# Covering a Two-Helix Face on a Bacterial Sigma Factor

## The target surface

The target is a bacterial sigma factor, shown here as what may be a single domain. Sigma factors direct RNA polymerase to promoters. The binder, a small helical protein of 76 residues, covers a face built from two helical stretches and the short loop leading into the second. Greasy side chains run through this face, with positively charged ones among them.

Target sequence: MDDLNINSFNALHTLYYRKSFLFARSYVHDEQAAEDIAAEALIKLWEKLKSDIINSPQAMLLTILKNKSLDYLRLEQNP

Starting binder: MKTVKELVDEALEKFKATPKSDTEEQASIIFDFGEKVYEVGEAKKATLSGEEAEEEIEEDLEIYFAGMKTIIKLLN

Backbone model:
Amino acid sequence: MDDLNINSFNALHTLYYRKSFLFARSYVHDEQAAEDIAAEALIKLWEKLKSDIINSPQAMLLTILKNKSLDYLRLEQNP
Amino acid sequence: MKTVKELVDEALEKFKATPKSDTEEQASIIFDFGEKVYEVGEAKKATLSGEEAEEEIEEDLEIYFAGMKTIIKLLN
Repeated sequence: MDDLNINSFNALHTLYYRKSFLFARSYVHDEQAAEDIAAEALIKLWEKLKSDIINSPQAMLLTILKNKSLDYLRLEQNP
Repeated sequence: MKTVKELVDEALEKFKATPKSDTEEQASIIFDFGEKVYEVGEAKKATLSGEEAEEEIEEDLEIYFAGMKTIIKLLN
């Protein structure tokens, strides 16, 4: 059975928001930034799930979270 | 119930044993680790006073984040 079998954005959010927040929080220490990153990552994953067949949604979510977290950190270093 | 320190040790061991090409398993380990740490915090809220639970959860999260810093370095 697939790790991610999601029929609605609410189901995706319920399963992954807290996990996404904790992962983002591991990169960035600003709680509001981590919340924003988690929310943005779930929206992006949801859009991809609607438009494409995704073999590993969890791996994609992790990549999205990592990229958004690193983008945030780069902006802090180079305002 | 496992301690957060035991959970960190398990997550690191699983992660190091996982081939870098197995990105689904890497993601599964990371997300399961966060979920288990959350569950430890919820169990502490159910058994300790609010102040005691808050202190232990804060300590547990410090251990979790230290472990995650190591995992993140391995992700590159």

On the target, the first stretch supplies Tyr16, Arg18, Lys19, Leu22, Phe23, Arg25, Ser26 and Tyr27. The second supplies Gln58, Ala59, Leu61, Leu62, Leu65 and Lys66, with Ser56 in the loop before it. The binder meets them with its helices 2 and 3. At the start, binder Phe31 lay against Lys19, Gln58 and three leucines, while Ile30 rested on Phe23 and Leu62.

Nothing here was measured in a laboratory: the structures and the effects on binding are all computational predictions. Each design was compared with the best one so far, called the baseline.

## Helix 3 beside Ser26 and Tyr27

The first design combined Thr23Leu, Thr70Pro and Ile72Arg. Binder Thr23, on helix 2, only grazed target Ala59, and Thr70, on helix 3, had no lasting contact. Ile72, also on helix 3, rested on target Ser26 and Tyr27. The design ranked better and became the baseline, carrying all three mutations forward. Arg72 kept its contact with Tyr27 and its side chain hydrogen-bonded to the backbone of Ser26, something isoleucine's side chain cannot do. That may have helped, but the three mutations were not separated. Binder Leu75 also gained contact with Lys66.

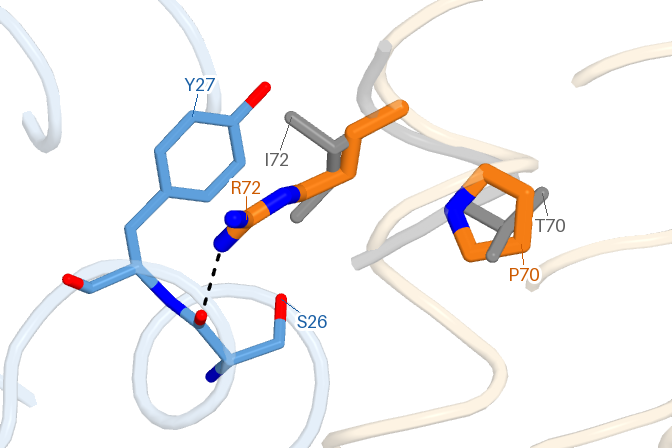
Close-up of Ile72Arg and Thr70Pro, with the old side chains gray, the new ones orange and target residues Ser26 and Tyr27 blue. Dashes in these pictures mark polar contacts in a single prediction; some don't hold up in repeat predictions, and the text doesn't count them.

## The middle of helix 2

The next design carried Ile30Leu, Phe31Tyr and Tyr38Lys, all on helix 2. Ile30 touched target Phe23 and Leu62; Phe31 sat among Lys19, Gln58, Leu61, Leu62 and Leu65; Tyr38 lay on Arg18. The combination was predicted to be severely damaging, and the baseline stayed. The model gave no trustworthy placement for the variant, so its new contacts cannot be read. One likely contributor is Lys38, which would bring a positive charge towards the positive Arg18.

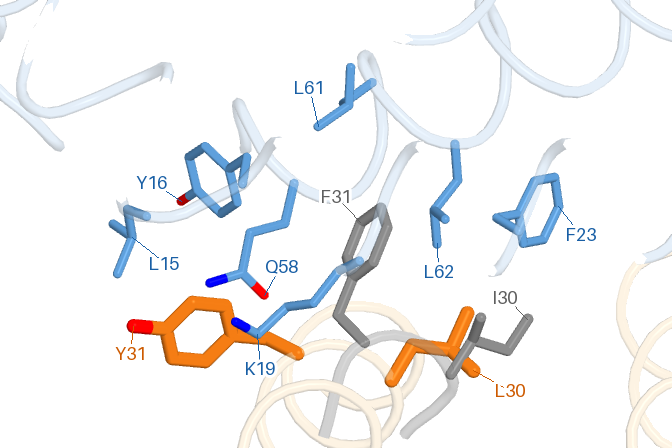
Close-up of Phe31Tyr and Ile30Leu, with target residues including Lys19, Phe23, Gln58, Leu61 and Leu62.

Glu25Lys and Glu52Ile came next, on helices 2 and 3. Neither glutamate had a steady contact with the target. Predicted affinity increased, and both mutations were carried into a new baseline. The replacements did not touch the target either. Elsewhere, the side chain of binder Tyr38 gained a hydrogen bond to the backbone of Arg18. The contacts do not show how two changes away from the interface led to this.

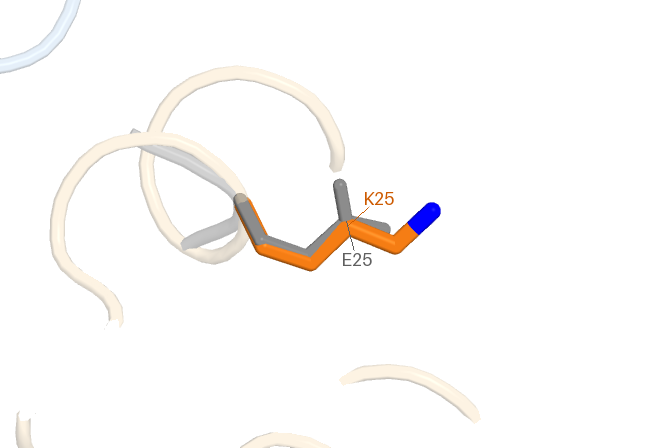
Close-up of Glu25Lys, where no target residue is close enough to be drawn.

Another design paired Phe31Glu with Arg72Leu. Phe31 still filled its place among Lys19, Gln58 and the three leucines, and Arg72 held the Ser26 backbone while lying on Ser26 and Tyr27. This was a far poorer predicted binder, so the baseline was kept. No reliable pose emerged. A negatively charged glutamate probably suits a leucine-lined site badly, though the loss of Arg72 may have contributed as well.

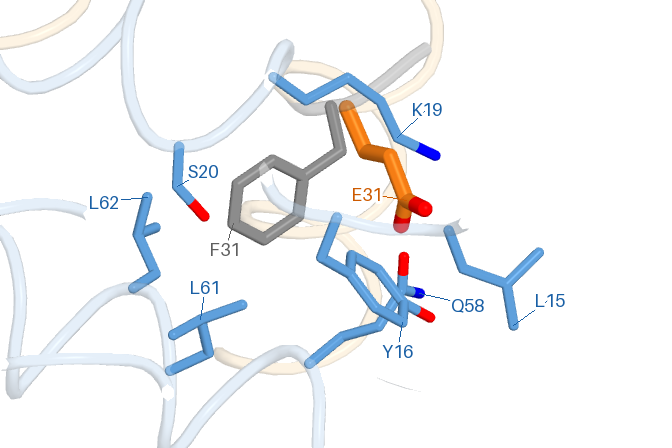
Close-up of Phe31Glu laid onto the baseline's pose, with target residues including Tyr16, Lys19, Gln58, Leu61 and Leu62.

Gly34Asn and Glu35Leu then changed two neighbours on helix 2. Gly34 only brushed target Lys19 and Leu22, whereas Glu35 formed a salt bridge with Arg18 and lay against Lys19. The pair ranked far worse and was not kept. Asn34 did gain a hydrogen bond to the backbone of Lys19, and it rested on Lys19 and Leu22. Leu35 still touched Lys19, but the binder shifted, and Tyr38 lost both its hydrogen bond to Arg18 and its contact with Leu22. An uncharged leucine cannot replace the salt bridge, which probably accounts for part of the loss.

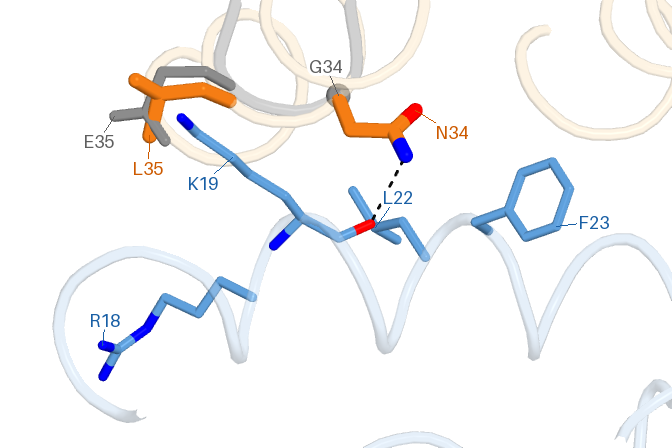
Close-up of Gly34Asn and Glu35Leu, with target residues Arg18, Lys19, Leu22 and Phe23.

The following design joined Ile30Gln, Glu35Ser and Arg72Leu. In the baseline, Ile30 covered Phe23 and Leu62, Glu35 paired with Arg18, and Arg72 held the backbone of Ser26. Together the mutations were expected to reduce affinity greatly, and the baseline did not change. The variant had no dependable pose. Gln30 would set a polar group against two greasy target residues, a plausible source of trouble, but the three effects cannot be told apart.

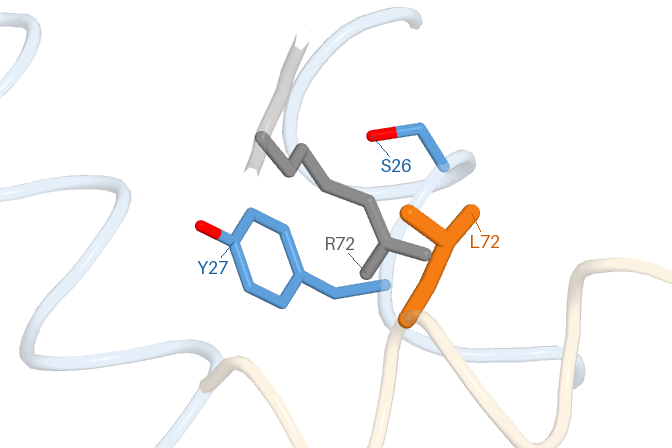
Close-up of Arg72Leu laid onto the baseline's pose, with target residues Ser26 and Tyr27.

## Phe65 and its surroundings

Asp9Glu, Ala53Ser and Phe65Tyr were tried together. Asp9, on helix 1, and Ala53, on helix 3, lacked steady target contacts; Phe65, on helix 3, lay against Arg25 and Ser26. The design ranked worse, and the baseline held. Tyr65 touched the same two residues as before. What disappeared was Tyr38's hydrogen bond to the backbone of Arg18, along with its contact with Leu22. The contacts do not reveal which mutation caused this.

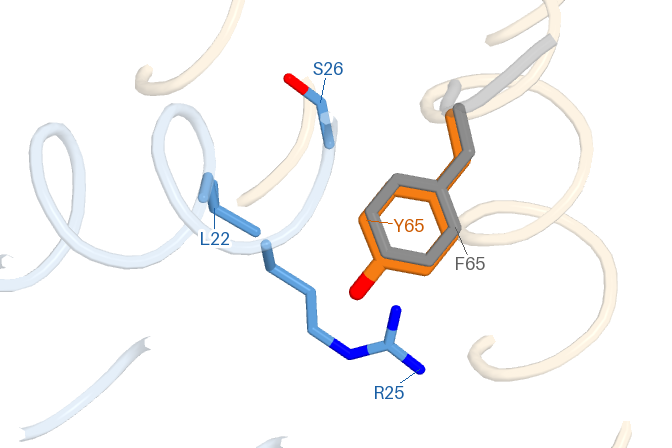
Close-up of Phe65Tyr, with target residues Leu22, Arg25 and Ser26.

Next came Phe31Arg, Glu35Arg and Asn76Ser. Phe31 occupied its leucine-lined site, Glu35 bridged to Arg18, and Asn76, in the loop at the binder's end, just reached Lys66. These mutations were predicted to be highly damaging and were dropped. The new side chains could not be placed with confidence. Arg35 would put positive charge beside Arg18 and Lys19, so repulsion is a reasonable suspicion.

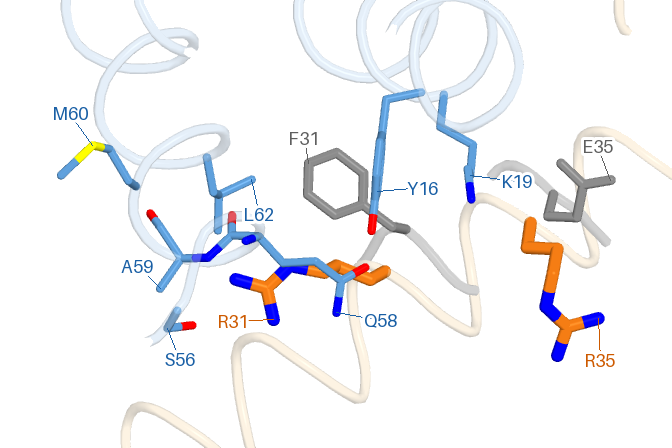
Close-up of Phe31Arg and Glu35Arg laid onto the baseline's pose, with target residues including Tyr16, Lys19, Gln58 and Leu62.

## The Ser56 loop and the leucine pocket

A design with Glu24Ser and Arg72Val altered both ends of the contact surface. Glu24, on helix 2, lay against target Ser56, and Arg72 held the Ser26 backbone while covering Ser26 and Tyr27. Predicted affinity decreased sharply, leaving the baseline in place. Again there was no pose firm enough to interpret. Valine's side chain cannot form the hydrogen bond that Arg72 made, which may explain some of the loss; the share due to Ser24 is unknown.

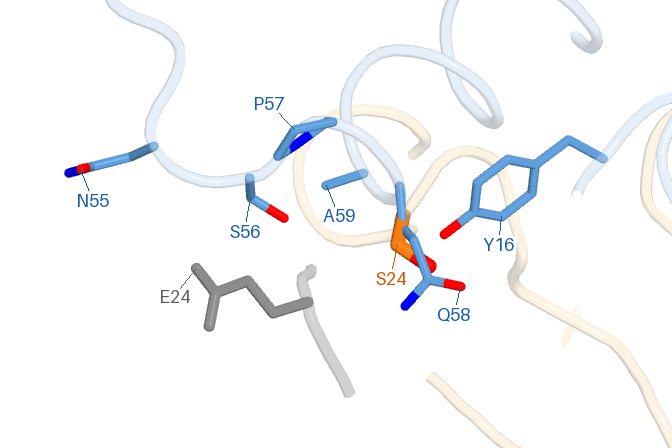
Close-up of Glu24Ser laid onto the baseline's pose, with target residues including Ser56, Gln58 and Ala59.

Glu13Lys, Phe65Tyr and Asn76Gln formed the next combination. Glu13, on helix 1, had no steady contact, Phe65 rested on Arg25 and Ser26, and Asn76 skimmed Lys66. It was a poorer predicted binder than the baseline, which remained. Tyr65 kept both of its contacts, Gln76 lost the slight one to Lys66, and Tyr38 gave up its hydrogen bond to the backbone of Arg18. The lost bond fits the weaker prediction, but its cause cannot be assigned.

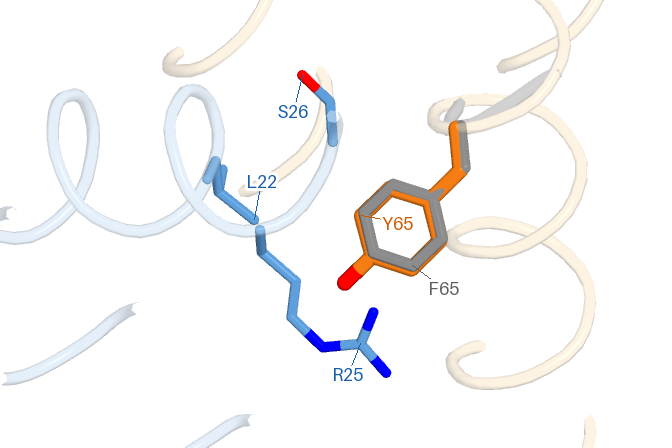
Close-up of Phe65Tyr, with target residues Leu22, Arg25 and Ser26.

Leu23Ile, Phe31Tyr and Leu61Phe followed. Binder Leu23 grazed target Ala59, Phe31 lay among the target's leucines, and binder Leu61, on helix 3, grazed target Leu22. The design ranked far worse and was set aside, without a credible pose to examine. Tyrosine keeps the aromatic ring but adds a polar hydroxyl, which may fit poorly in a greasy site. The two other mutations leave that open.

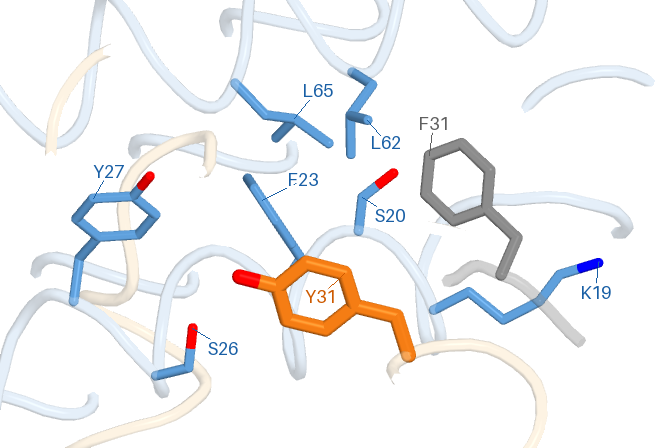
Close-up of Phe31Tyr laid onto the baseline's pose, with target residues including Lys19, Phe23, Leu62 and Leu65.

Three tyrosines were then introduced together: Leu23Tyr, Glu24Tyr and Phe65Tyr. The old residues touched Ala59 lightly, Ser56, and Arg25 with Ser26, respectively. The set was expected to reduce affinity strongly, so the baseline was retained. Each tyrosine still met the same target residues as its predecessor. Binder Ala27 gained contact with Ala59, and Glu35 a salt bridge with Lys19, but Tyr38 lost its hydrogen bond to Arg18 and its contact with Leu22. This mixed exchange does not explain so large a drop.

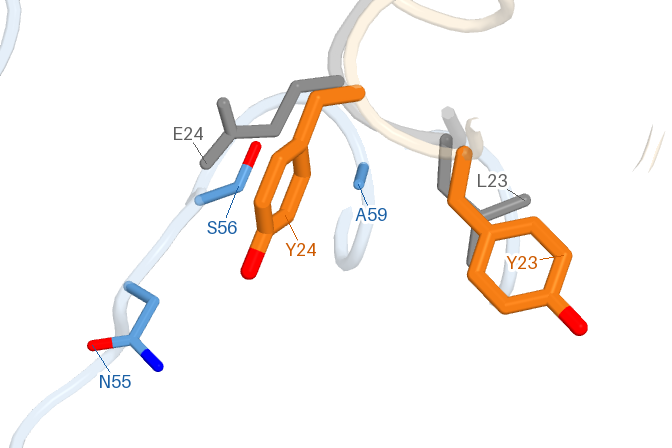
Close-up of Glu24Tyr and Leu23Tyr, with target residues Asn55, Ser56 and Ala59.

Lys45Arg, on helix 2, and Ile57Val, on helix 3, were both conservative, and neither original residue had a steady target contact. The pair was predicted to be advantageous and was carried forward as the baseline. Arg45 and Val57 stayed clear of the target too. The change appeared at Glu24, whose side chain now hydrogen-bonded to the backbone of Gln58 and Ala59 and also lay against Gln58. Why such distant mutations should have this effect is not evident from the contacts.

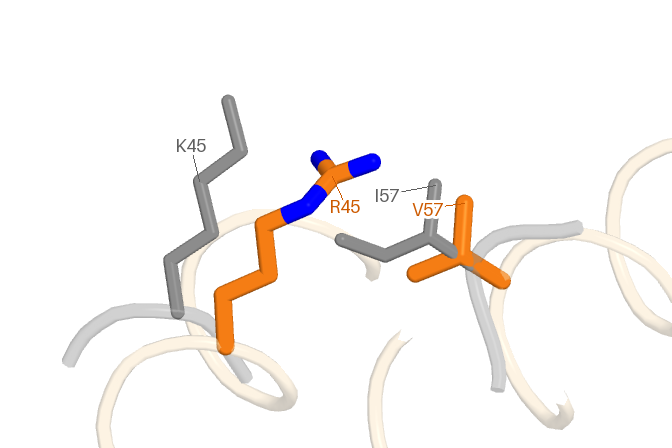
Close-up of Lys45Arg and Ile57Val, where no target residue is close enough to be drawn.

Phe31His and Arg72Lys were tested next. Phe31 now touched Tyr16 as well as Lys19, Gln58, Leu61, Leu62 and Leu65; Arg72 held the Ser26 backbone and rested on Tyr27. The design ranked far worse, and both mutations were discarded. Its pose was too uncertain to give new contacts. Histidine is aromatic but smaller and more polar than phenylalanine, a likely handicap in this pocket, although Lys72 could also have contributed.

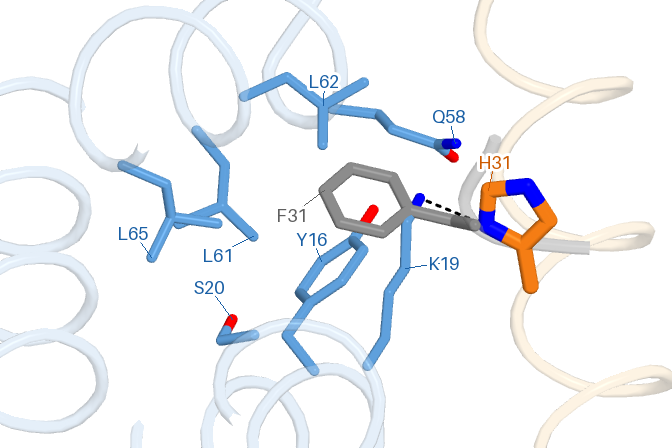
Close-up of Phe31His, with target residues including Tyr16, Lys19, Gln58, Leu61, Leu62 and Leu65.

Another helix 2 set was Glu24Tyr, Ala27Thr and Ser28Thr. Glu24 lay on Ser56 and Gln58, with hydrogen bonds to the Gln58 side chain and to the backbone of Gln58 and Ala59. Ala27 nestled against Gln58, Ala59 and Leu62, and Ser28 only skirted Gln58. The combination was predicted to be very damaging, and the baseline stood. No contacts could be assigned reliably. Tyrosine lacks glutamate's negative charge and may not recreate its hydrogen bonds, but the threonines are not excluded as causes.

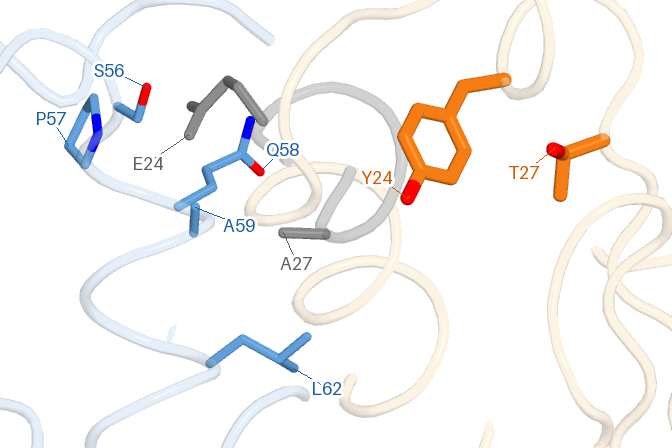
Close-up of Glu24Tyr and Ala27Thr laid onto the baseline's pose, with target residues including Ser56, Gln58, Ala59 and Leu62.

## Both helices at once

Phe31Leu, Tyr64Gln and Arg72Trp spanned helices 2 and 3. Phe31 filled the pocket from Tyr16 to Leu65, Tyr64 lay on Leu22, and Arg72 held Ser26 and touched Tyr27. This was a far poorer predicted binder and was rejected. Leu31 kept Lys19, Gln58 and Leu62 but lost Tyr16, Leu61 and Leu65, as might be expected of a smaller side chain. Gln64 had no steady contact. Trp72 covered Phe23, Ser26 and Tyr27 and hydrogen-bonded to Ser26. New salt bridges joined Asp32 to Lys19 and Glu62 to Arg25, and Phe65 reached Leu22. Against these gains, Glu35 lost its salt bridge with Arg18, Val37 its contact with Leu22, and Tyr38 its hydrogen bond to Arg18.

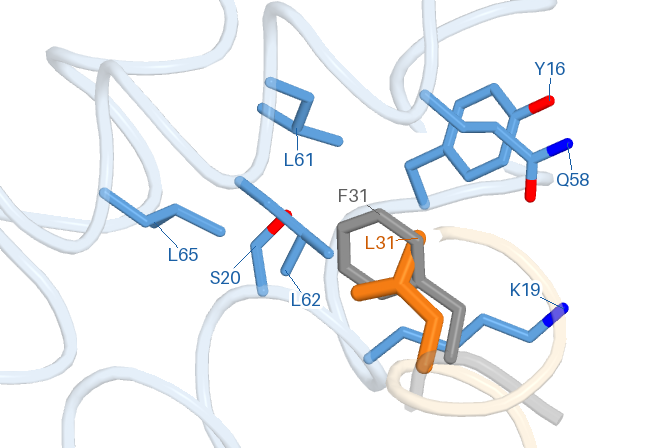
Close-up of Phe31Leu, with target residues including Tyr16, Lys19, Gln58, Leu61, Leu62 and Leu65.

Ala27Phe and Phe31Gln altered two helix 2 residues. Ala27 lay against Gln58, Ala59 and Leu62, and Phe31 filled the neighbouring pocket. Predicted affinity decreased greatly, and the baseline was unchanged. The model did not settle on a believable arrangement. Phenylalanine is much larger than alanine and may not fit where Ala27 sat so close to the target, though Gln31 could be equally to blame.

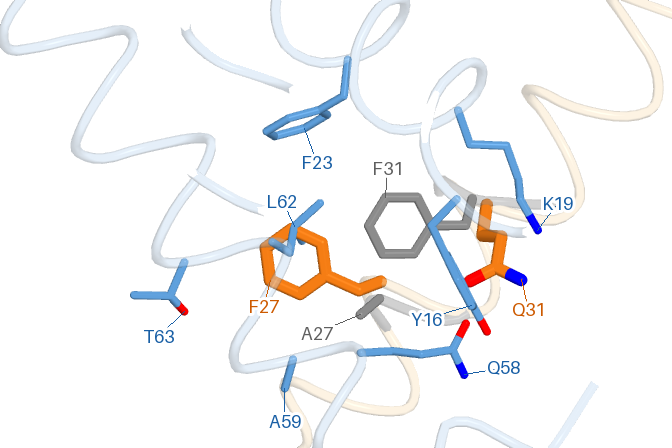
Close-up of Ala27Phe and Phe31Gln laid onto the baseline's pose, with target residues including Tyr16, Lys19, Gln58, Ala59 and Leu62.

Ile30Leu was also paired with Tyr64His. Ile30 lay on Phe23 and Leu62, and Tyr64 on Leu22. The pair ranked far worse and was not adopted. Leu30 and His64 still touched the same target residues, and Arg72 gained contact with Ser26. Val37 lost Leu22, however, and Tyr38 lost its hydrogen bond to Arg18. Those losses alone do not clearly account for the size of the drop.

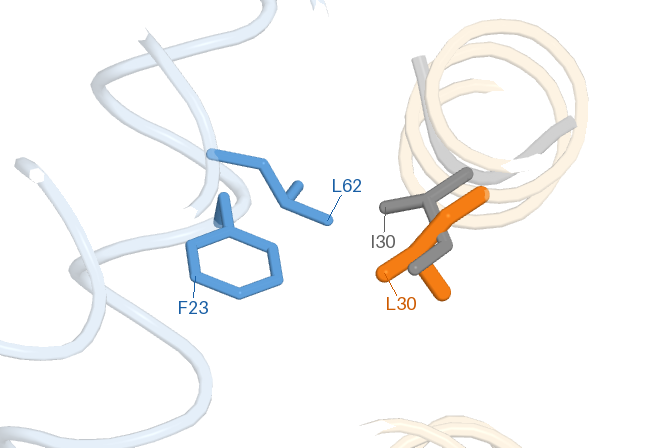
Close-up of Ile30Leu, with target residues Phe23 and Leu62.

## The assembled interface

The best design was the baseline that already carried Thr23Leu, Glu25Lys, Lys45Arg, Glu52Ile, Ile57Val, Thr70Pro and Ile72Arg. It ranked far better than the starting binder, and its interface was modelled with confidence.

Best design: MKTVKELVDEALEKFKATPKSDLEKQASIIFDFGEKVYEVGEAKRATLSGEIAEEEVEEDLEIYFAGMKPIRKLLN

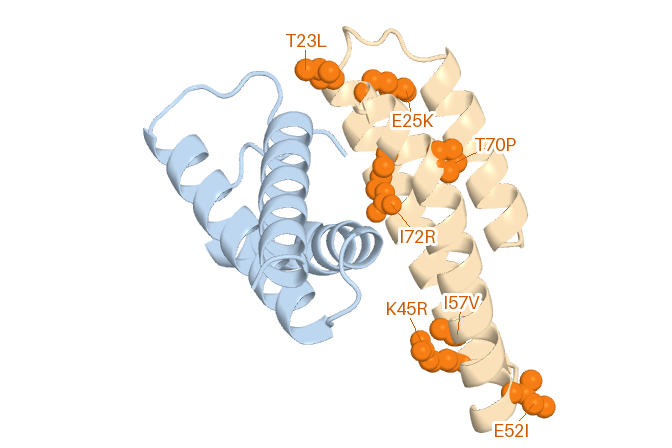
The whole complex, with the target pale blue, the binder pale orange and the side chains that differ from the start shown as orange spheres.

## What this target wants from a binder

The predictions favor a large, greasy aromatic residue at binder position 31, facing Tyr16, Lys19, Gln58 and the target's leucines. Tyrosine, histidine, leucine, glutamine, glutamate and arginine all appeared there in designs that ranked far worse, though always with other mutations. Beside it, position 30 favors isoleucine against Phe23 and Leu62, and position 27 favors small alanine; the alternatives carry the same doubt.

Around this core, the predictions favor matching charge and hydrogen bonds. Glutamate at 35 suits Arg18 and Lys19, and glutamate at 24 suits the stretch from Ser56 to Ala59. Arginine at 72 can hold the Ser26 backbone while covering Tyr27; leucine, valine, lysine and tryptophan all came with large predicted losses, never alone. Tyrosine at 38 reaches Arg18 and Leu22, and its hydrogen bond to Arg18 was missing from several poorer designs. Phenylalanine is favored at 65 and tyrosine at 64, again without an isolated test.

What to avoid, then, is polar or charged side chains in the leucine pocket, positive charge beside Arg18 and Lys19, and bulk at position 27. Mutations away from the target deserve attention too: two pairs of them ranked better, even though the contacts could not fully say why.